Student: What is the target?

Tutor: It is a phosphoesterase from a Clostridiales bacterium, possibly just one domain of it. The site is a pair of strands with adjoining loops, towards the C-terminal end.

Student: Here is the target sequence: MRILLLSDSHGNTEHLMAIKKMLATQGGYDALLFAGDGHGDISRLNAACPVYEVRGNCDLFSRQPDEQLLQFEDVKLLLAHGHLLGVKRGLSKLALHAKAKGARAAVYGHNHRQEINLIAGVHCINPGALTSGEYTVLHVENASVRVEFFQL

And here is the starting design, a 69-residue minibinder: QELLVFRGIRLDPLRDVRVVRTIRDSPDRRTVLYAVRDDDGTPYWLTVTVRRLPDGREARTAYFTERPN

How are mutations judged?

Tutor: Structures and effects on binding are all computed from predicted interfaces, and none is measured. Each round is compared with the parent, the best design so far.

Student: What happens with L14Q and A59F?

Tutor: The modelled interaction gets much weaker. In the parent, loop residue Leu14 grazes the target's Leu118, and Ala59, in binder strand 4, rests against the target's Phe150. The variant cannot be placed reliably. Phenylalanine may be too bulky there, but either mutation could be responsible.

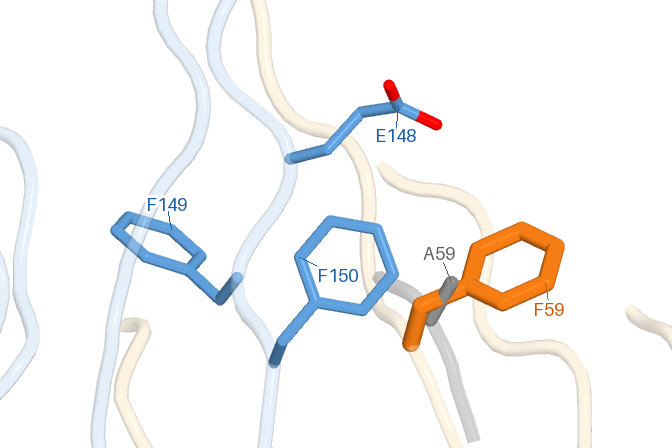
A59F beside target Glu148, Phe149 and Phe150, with the old side chain gray, the new one orange and target residues blue. The close-ups each come from a single predicted structure, whose polar contacts are dashed; a bond that most other predictions lack is treated as absent in the text.

Student: What about G8N, R10N and D55N, all in loops?

Tutor: They score far above the parent and are carried forward. Gly8 only brushed the target's Gln114; Asn8 hydrogen-bonds to its backbone, pairs backbones with Ile116 and touches Phe149. Arg10 sat near the target's like-charged Arg113, whereas Asn10 hydrogen-bonds to Asn117 and the Ile116 backbone. Position 55 has no lasting contact either way. Less repulsion and more hydrogen bonding probably help, though the credit cannot be divided.

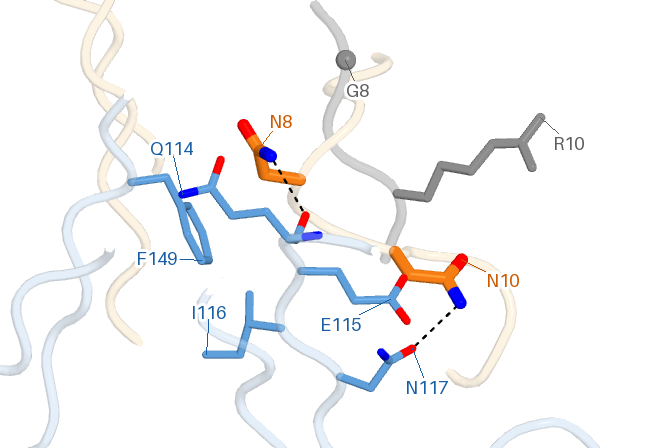
R10N and G8N near target Gln114, Ile116, Asn117 and Phe149, with the old binder laid onto the new pose.

Student: And F64E, in strand 4?

Tutor: The modelled interaction weakens sharply. Phe64 lies against the target's Ile116 and Leu118, and with glutamate no dependable pose emerges. A charge is probably a poor substitute for a ring on this hydrophobic patch.

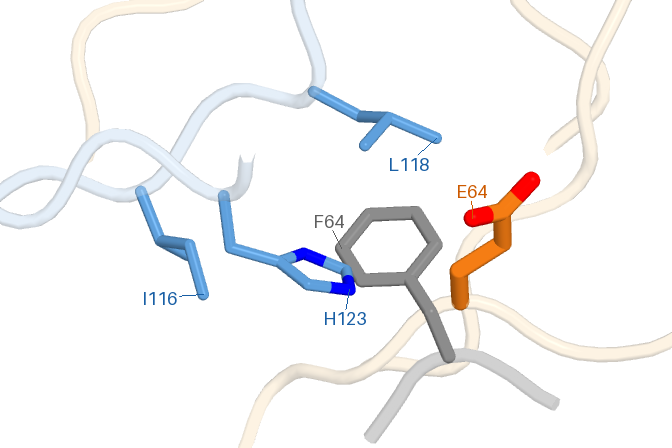
F64E beside target Ile116, Leu118 and His123.

Student: How does D38E fare, in strand 2?

Tutor: It scores above the parent and replaces it. Asp38 touched the target's Leu118 and hydrogen-bonded to the Gly121 backbone. Glu38 keeps both and adds contact and a backbone hydrogen bond with Ala120. Its extra reach seems to outweigh losing binder Asp39's bond to Ala120 and Asp40's salt bridge to target Lys99.

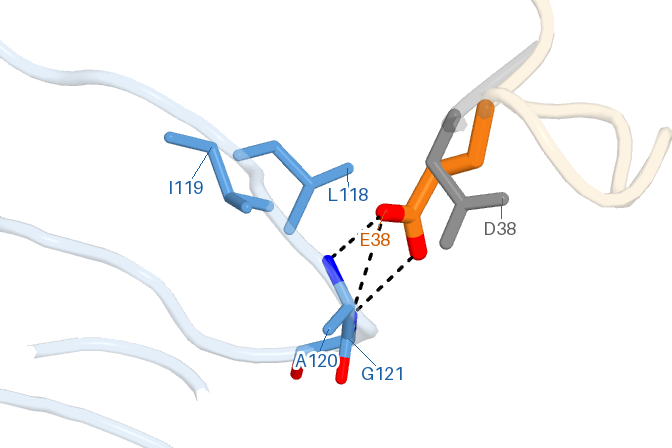
D38E beside target Leu118, Ala120 and Gly121.

Student: What do L14I and A59V do?

Tutor: The pair scores far below the parent, and its pose is uncertain. These modest changes affect the same light touch on target Leu118 and contact with Phe150 as before. Position 59 may have little room, but position 14 changes too.

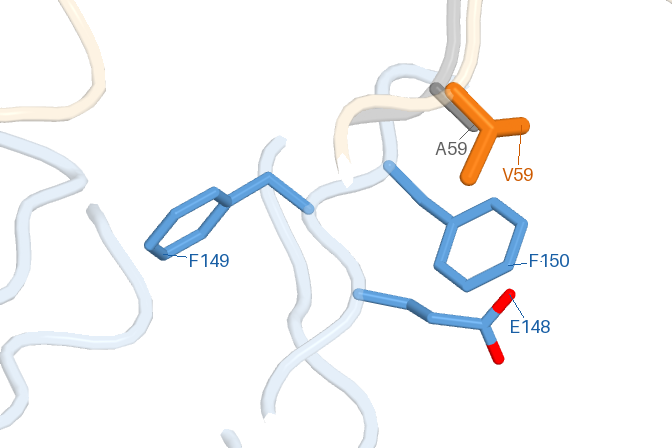
A59V beside target Glu148, Phe149 and Phe150.

Student: How about D39P, T61S and Y63E?

Tutor: The modelled interaction becomes far weaker, with no trustworthy pose. Loop residue Asp39 had no stable contact, while strand 4's Thr61 and Tyr63 touched the target's Glu148 and Arg146, respectively. Proline might strain the loop, or the ring might be missed.

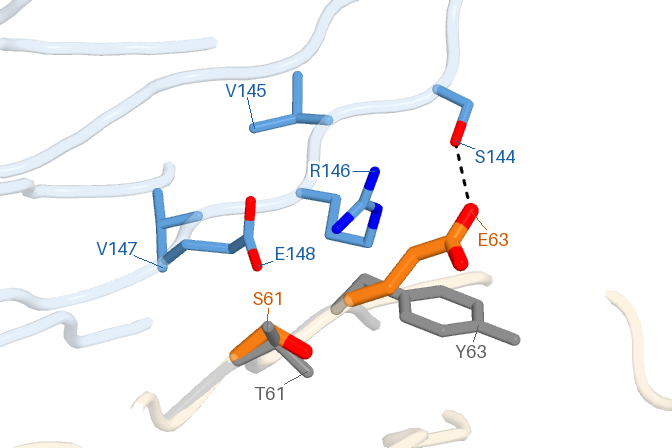
T61S and Y63E along target Ser144 to Glu148.

Student: What comes of P13W?

Tutor: It lands far below the parent. Loop residue Pro13 touched the target's Ile119, and tryptophan also reaches Gly90, Leu91 and Asn117. However, binder Arg7 loses its salt bridge to Glu134, Asn8 a hydrogen bond to Gln114, and Asn10 its backbone pairing with Ile116. The large ring seems to dislodge the loop.

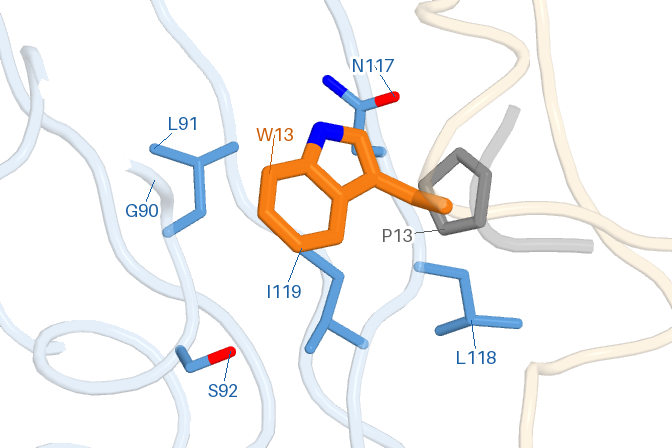
P13W near target Gly90, Leu91, Asn117 and Ile119.

Student: And R24Q with T61S?

Tutor: The modelled interaction gets stronger, making this the new parent. Position 24, in strand 1, has no persistent target contact before or after. Ser61 touches the target's Glu148 as threonine did, and binder Tyr63 gains contact with Ser144 and Val145. The strand may settle closer, but neither mutation is isolated.

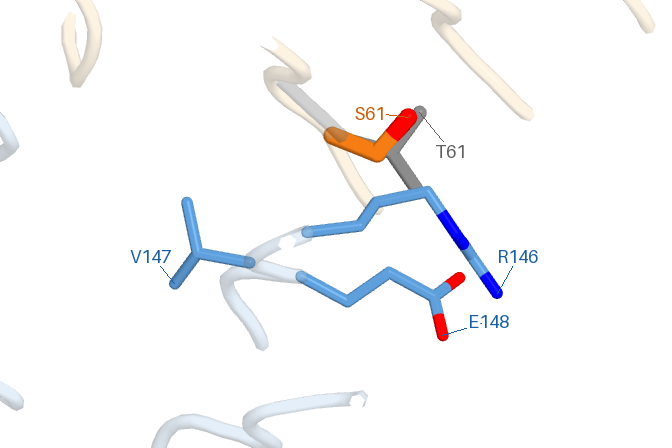
T61S beside target Arg146, Val147 and Glu148.

Student: What about R57N and F64Y, both in strand 4?

Tutor: Together they score below the parent. Arg57 lay against the target's Gln151 and hydrogen-bonded to the Leu152 backbone; the shorter asparagine only bonds to the Gln151 backbone. Tyr64 keeps Leu118 but loses Ile116. Either loss could matter.

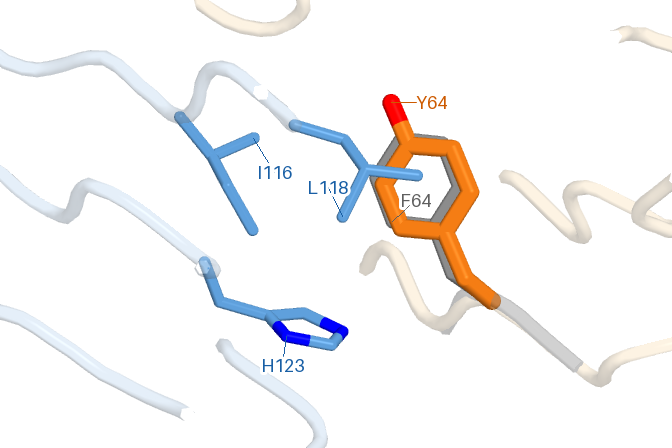
F64Y beside target Ile116, Leu118 and His123.

Student: Suppose F64Y comes with Y63E.

Tutor: Then the modelled interaction is much weaker. Glu63 hydrogen-bonds to the target's Ser144 and still touches Arg146, but loses Val145. Tyr64 retains Ile116 and Leu118 and adds Asn117 and His123. Yet binder Arg7's salt bridge and Asn8's bonds to Gln114 vanish, so the local gains may come with a shifted fit.

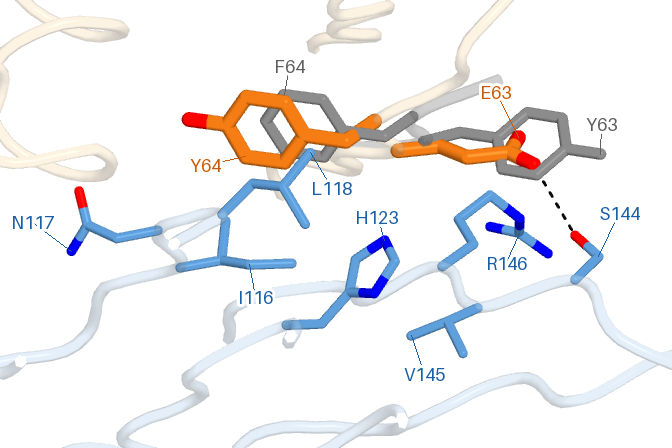
F64Y and Y63E near target Ile116, Leu118, His123, Ser144 and Arg146.

Student: How do E38D and A62Y turn out?

Tutor: They score below the parent. Asp38 keeps the target's Leu118 but gives up Ala120 and Gly121. In strand 4, Tyr62 preserves alanine's backbone pairing with Val147 and adds contact with Ile116 and Phe149. Despite some gains elsewhere, binder Arg7, Asn8 and Asn10 each lose a polar link. Shorter reach at 38 and crowding at 62 are both plausible causes.

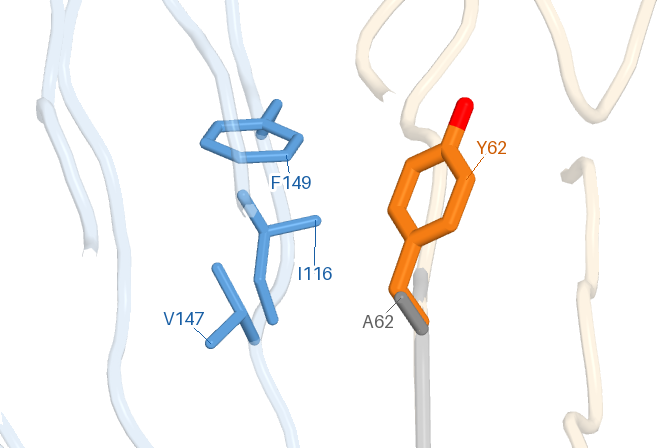
A62Y beside target Ile116, Val147 and Phe149.

Student: What of R57N with E58L?

Tutor: The modelled interaction weakens greatly. Asn57 again trades arginine's contacts for a bond to the target's Gln151 backbone. Its strand neighbour Leu58 only skims Phe149, as glutamate did. Binder Arg7 loses Glu134 and Pro13 loses Ile119, but the contacts don't readily explain so large a drop.

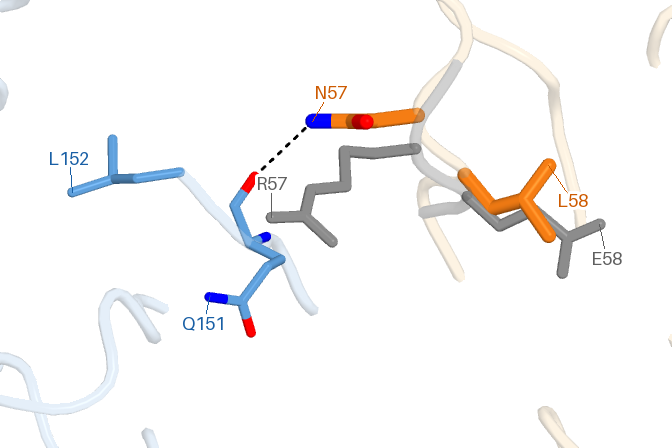
R57N and E58L near target Gln151 and Leu152.

Student: And T49V, Y63E and F64Y together?

Tutor: They score far below the parent, without a reliable pose. Thr49, in strand 3, had no regular target contact. The other two already fare badly as a pair, and valine does not rescue them.

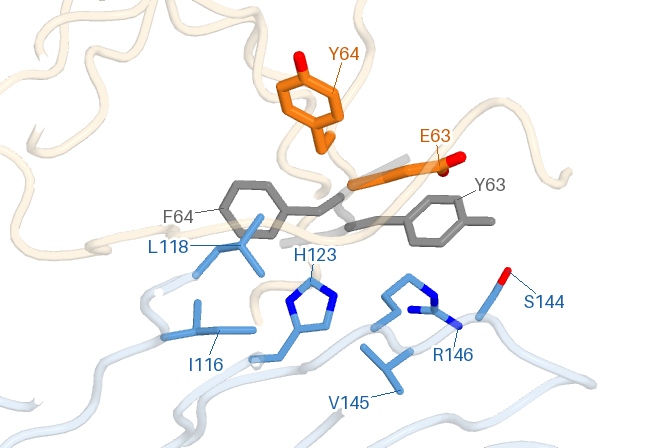
F64Y and Y63E near target Ile116, Leu118 and Ser144 to Arg146.

Student: What happens with N8Q, L53I and F64M?

Tutor: The modelled interaction gets far weaker, and the binder's placement is unclear. In the parent, Asn8 bonds to the target's Gln114 and Ile116, strand 3's Leu53 meets Phe150, and Phe64 covers Ile116 and Leu118. The replacements are chemically similar, so shape may matter at one or more of these positions.

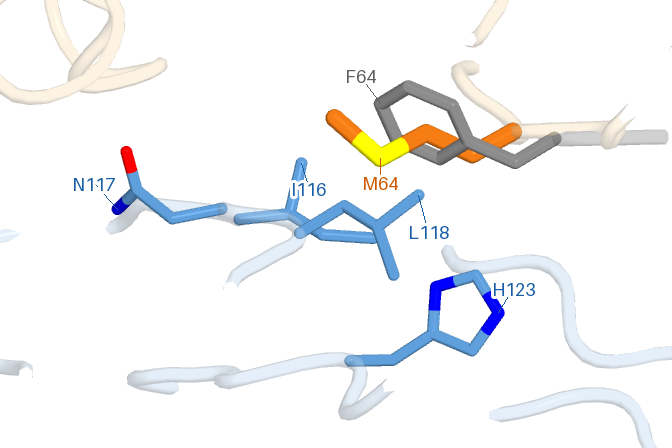
F64M beside target Ile116, Leu118 and His123.

Student: How about E58L, A59L and S61D, along strand 4?

Tutor: This variant falls far below the parent, and its new contacts cannot be trusted. Glu58 grazed the target's Phe149, Ala59 met Phe150 and Ser61 met Glu148. Aspartate could repel Glu148, and leucine could crowd Phe150.

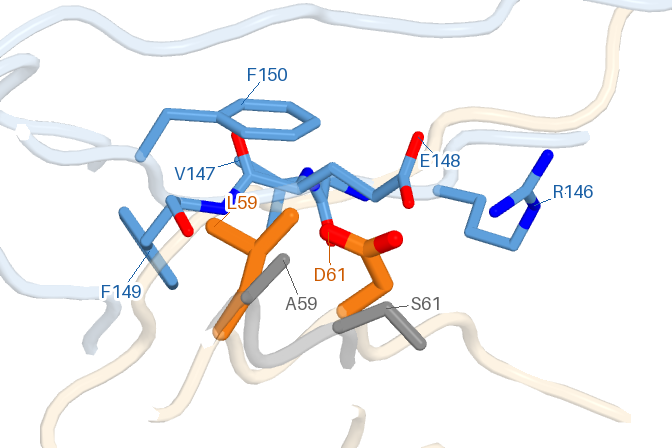
S61D and A59L near target Glu148 and Phe150, with the variant laid onto the earlier design's pose.

Student: What do N10I, E38R and A62V give?

Tutor: A much weaker modelled interaction, with no convincing pose. Isoleucine cannot make Asn10's side-chain bond to target Asn117. Arginine cannot accept backbone hydrogen bonds from Ala120 and Gly121 as Glu38's carboxylate can. Valine adds bulk where Ala62 pairs with Val147. Any of these could contribute.

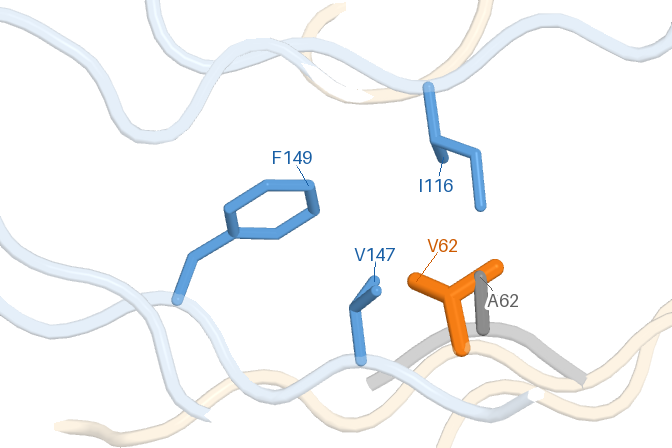
A62V beside target Ile116, Val147 and Phe149.

Student: And Y44F with Y63H?

Tutor: They score about level with the parent, which stays. In strand 3, Phe44 touches the target's Leu118 as tyrosine did, suggesting the hydroxyl is dispensable. His63 loses Val145 but keeps Arg146 and hydrogen-bonds to Ser144, so another ring appears tolerable there.

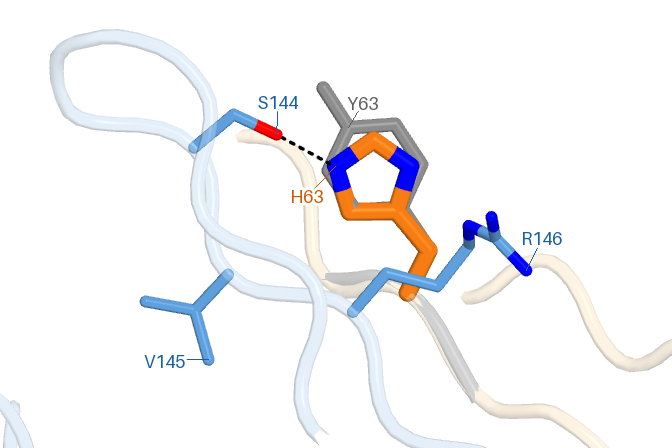
Y63H beside target Ser144, Val145 and Arg146.

Student: What does A62W do?

Tutor: It scores far below the parent, leaving no credible pose. Ala62 pairs with the target's Val147 through its backbone, and tryptophan probably overfills the neighbouring space. That fits the setbacks involving tyrosine and valine here.

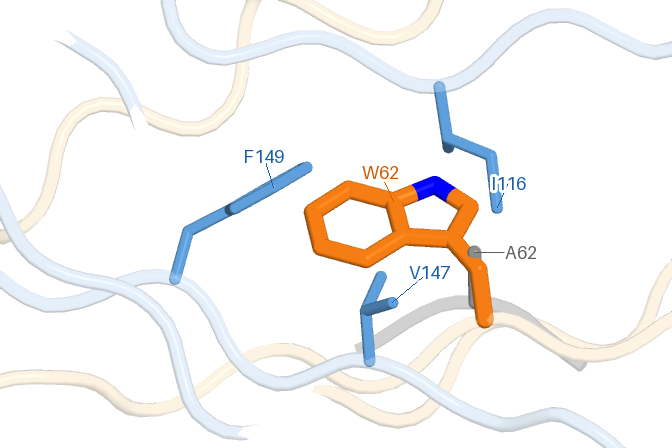
A62W beside target Ile116, Val147 and Phe149.

Student: Which design is best overall?

Tutor: The one carrying G8N, R10N, R24Q, D38E, D55N and T61S. It scores far above the start, with a confidently predicted interface.

Its sequence is: QELLVFRNINLDPLRDVRVVRTIQDSPDRRTVLYAVREDDGTPYWLTVTVRRLPNGREARSAYFTERPN

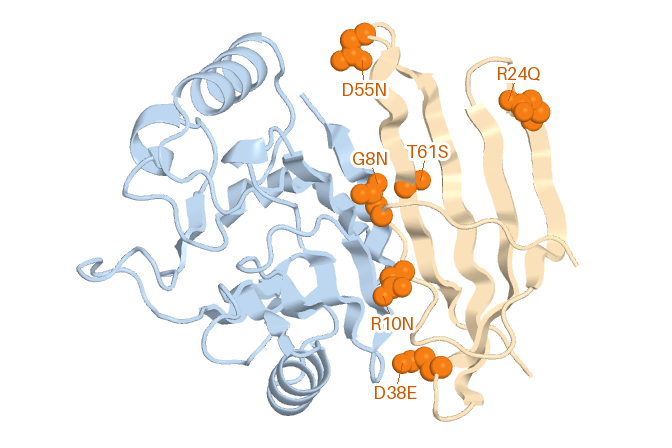
The final complex, with the target pale blue, the binder pale orange and side chains that differ from the start as orange spheres.

Student: So what does this target want from a binder?

Tutor: The predictions favor a strand pairing with the target's Val147 and Phe149 through the backbones of binder Ala62 and Arg60. They favor small side chains at 59, 61 and 62, a ring at 63, and phenylalanine at 64 against target Ile116 and Leu118. Binder Tyr44 and Leu53 add hydrophobic contact with Leu118 and Phe150.

Around that core, they favor asparagines at 8 and 10 for hydrogen bonds along target Gln114 to Asn117, and glutamate at 38 to reach Ala120 and Gly121. Binder Arg7 and Arg51 form salt bridges with Glu134 and Glu148, while Arg57 reaches the target's C-terminus.

The clearest things to avoid are tryptophan at 13 or 62 and glutamate at 64. Bulk at 59, an acid at 61 or 63, and asparagine at 57 also look unfavorable, though they appear only alongside other mutations.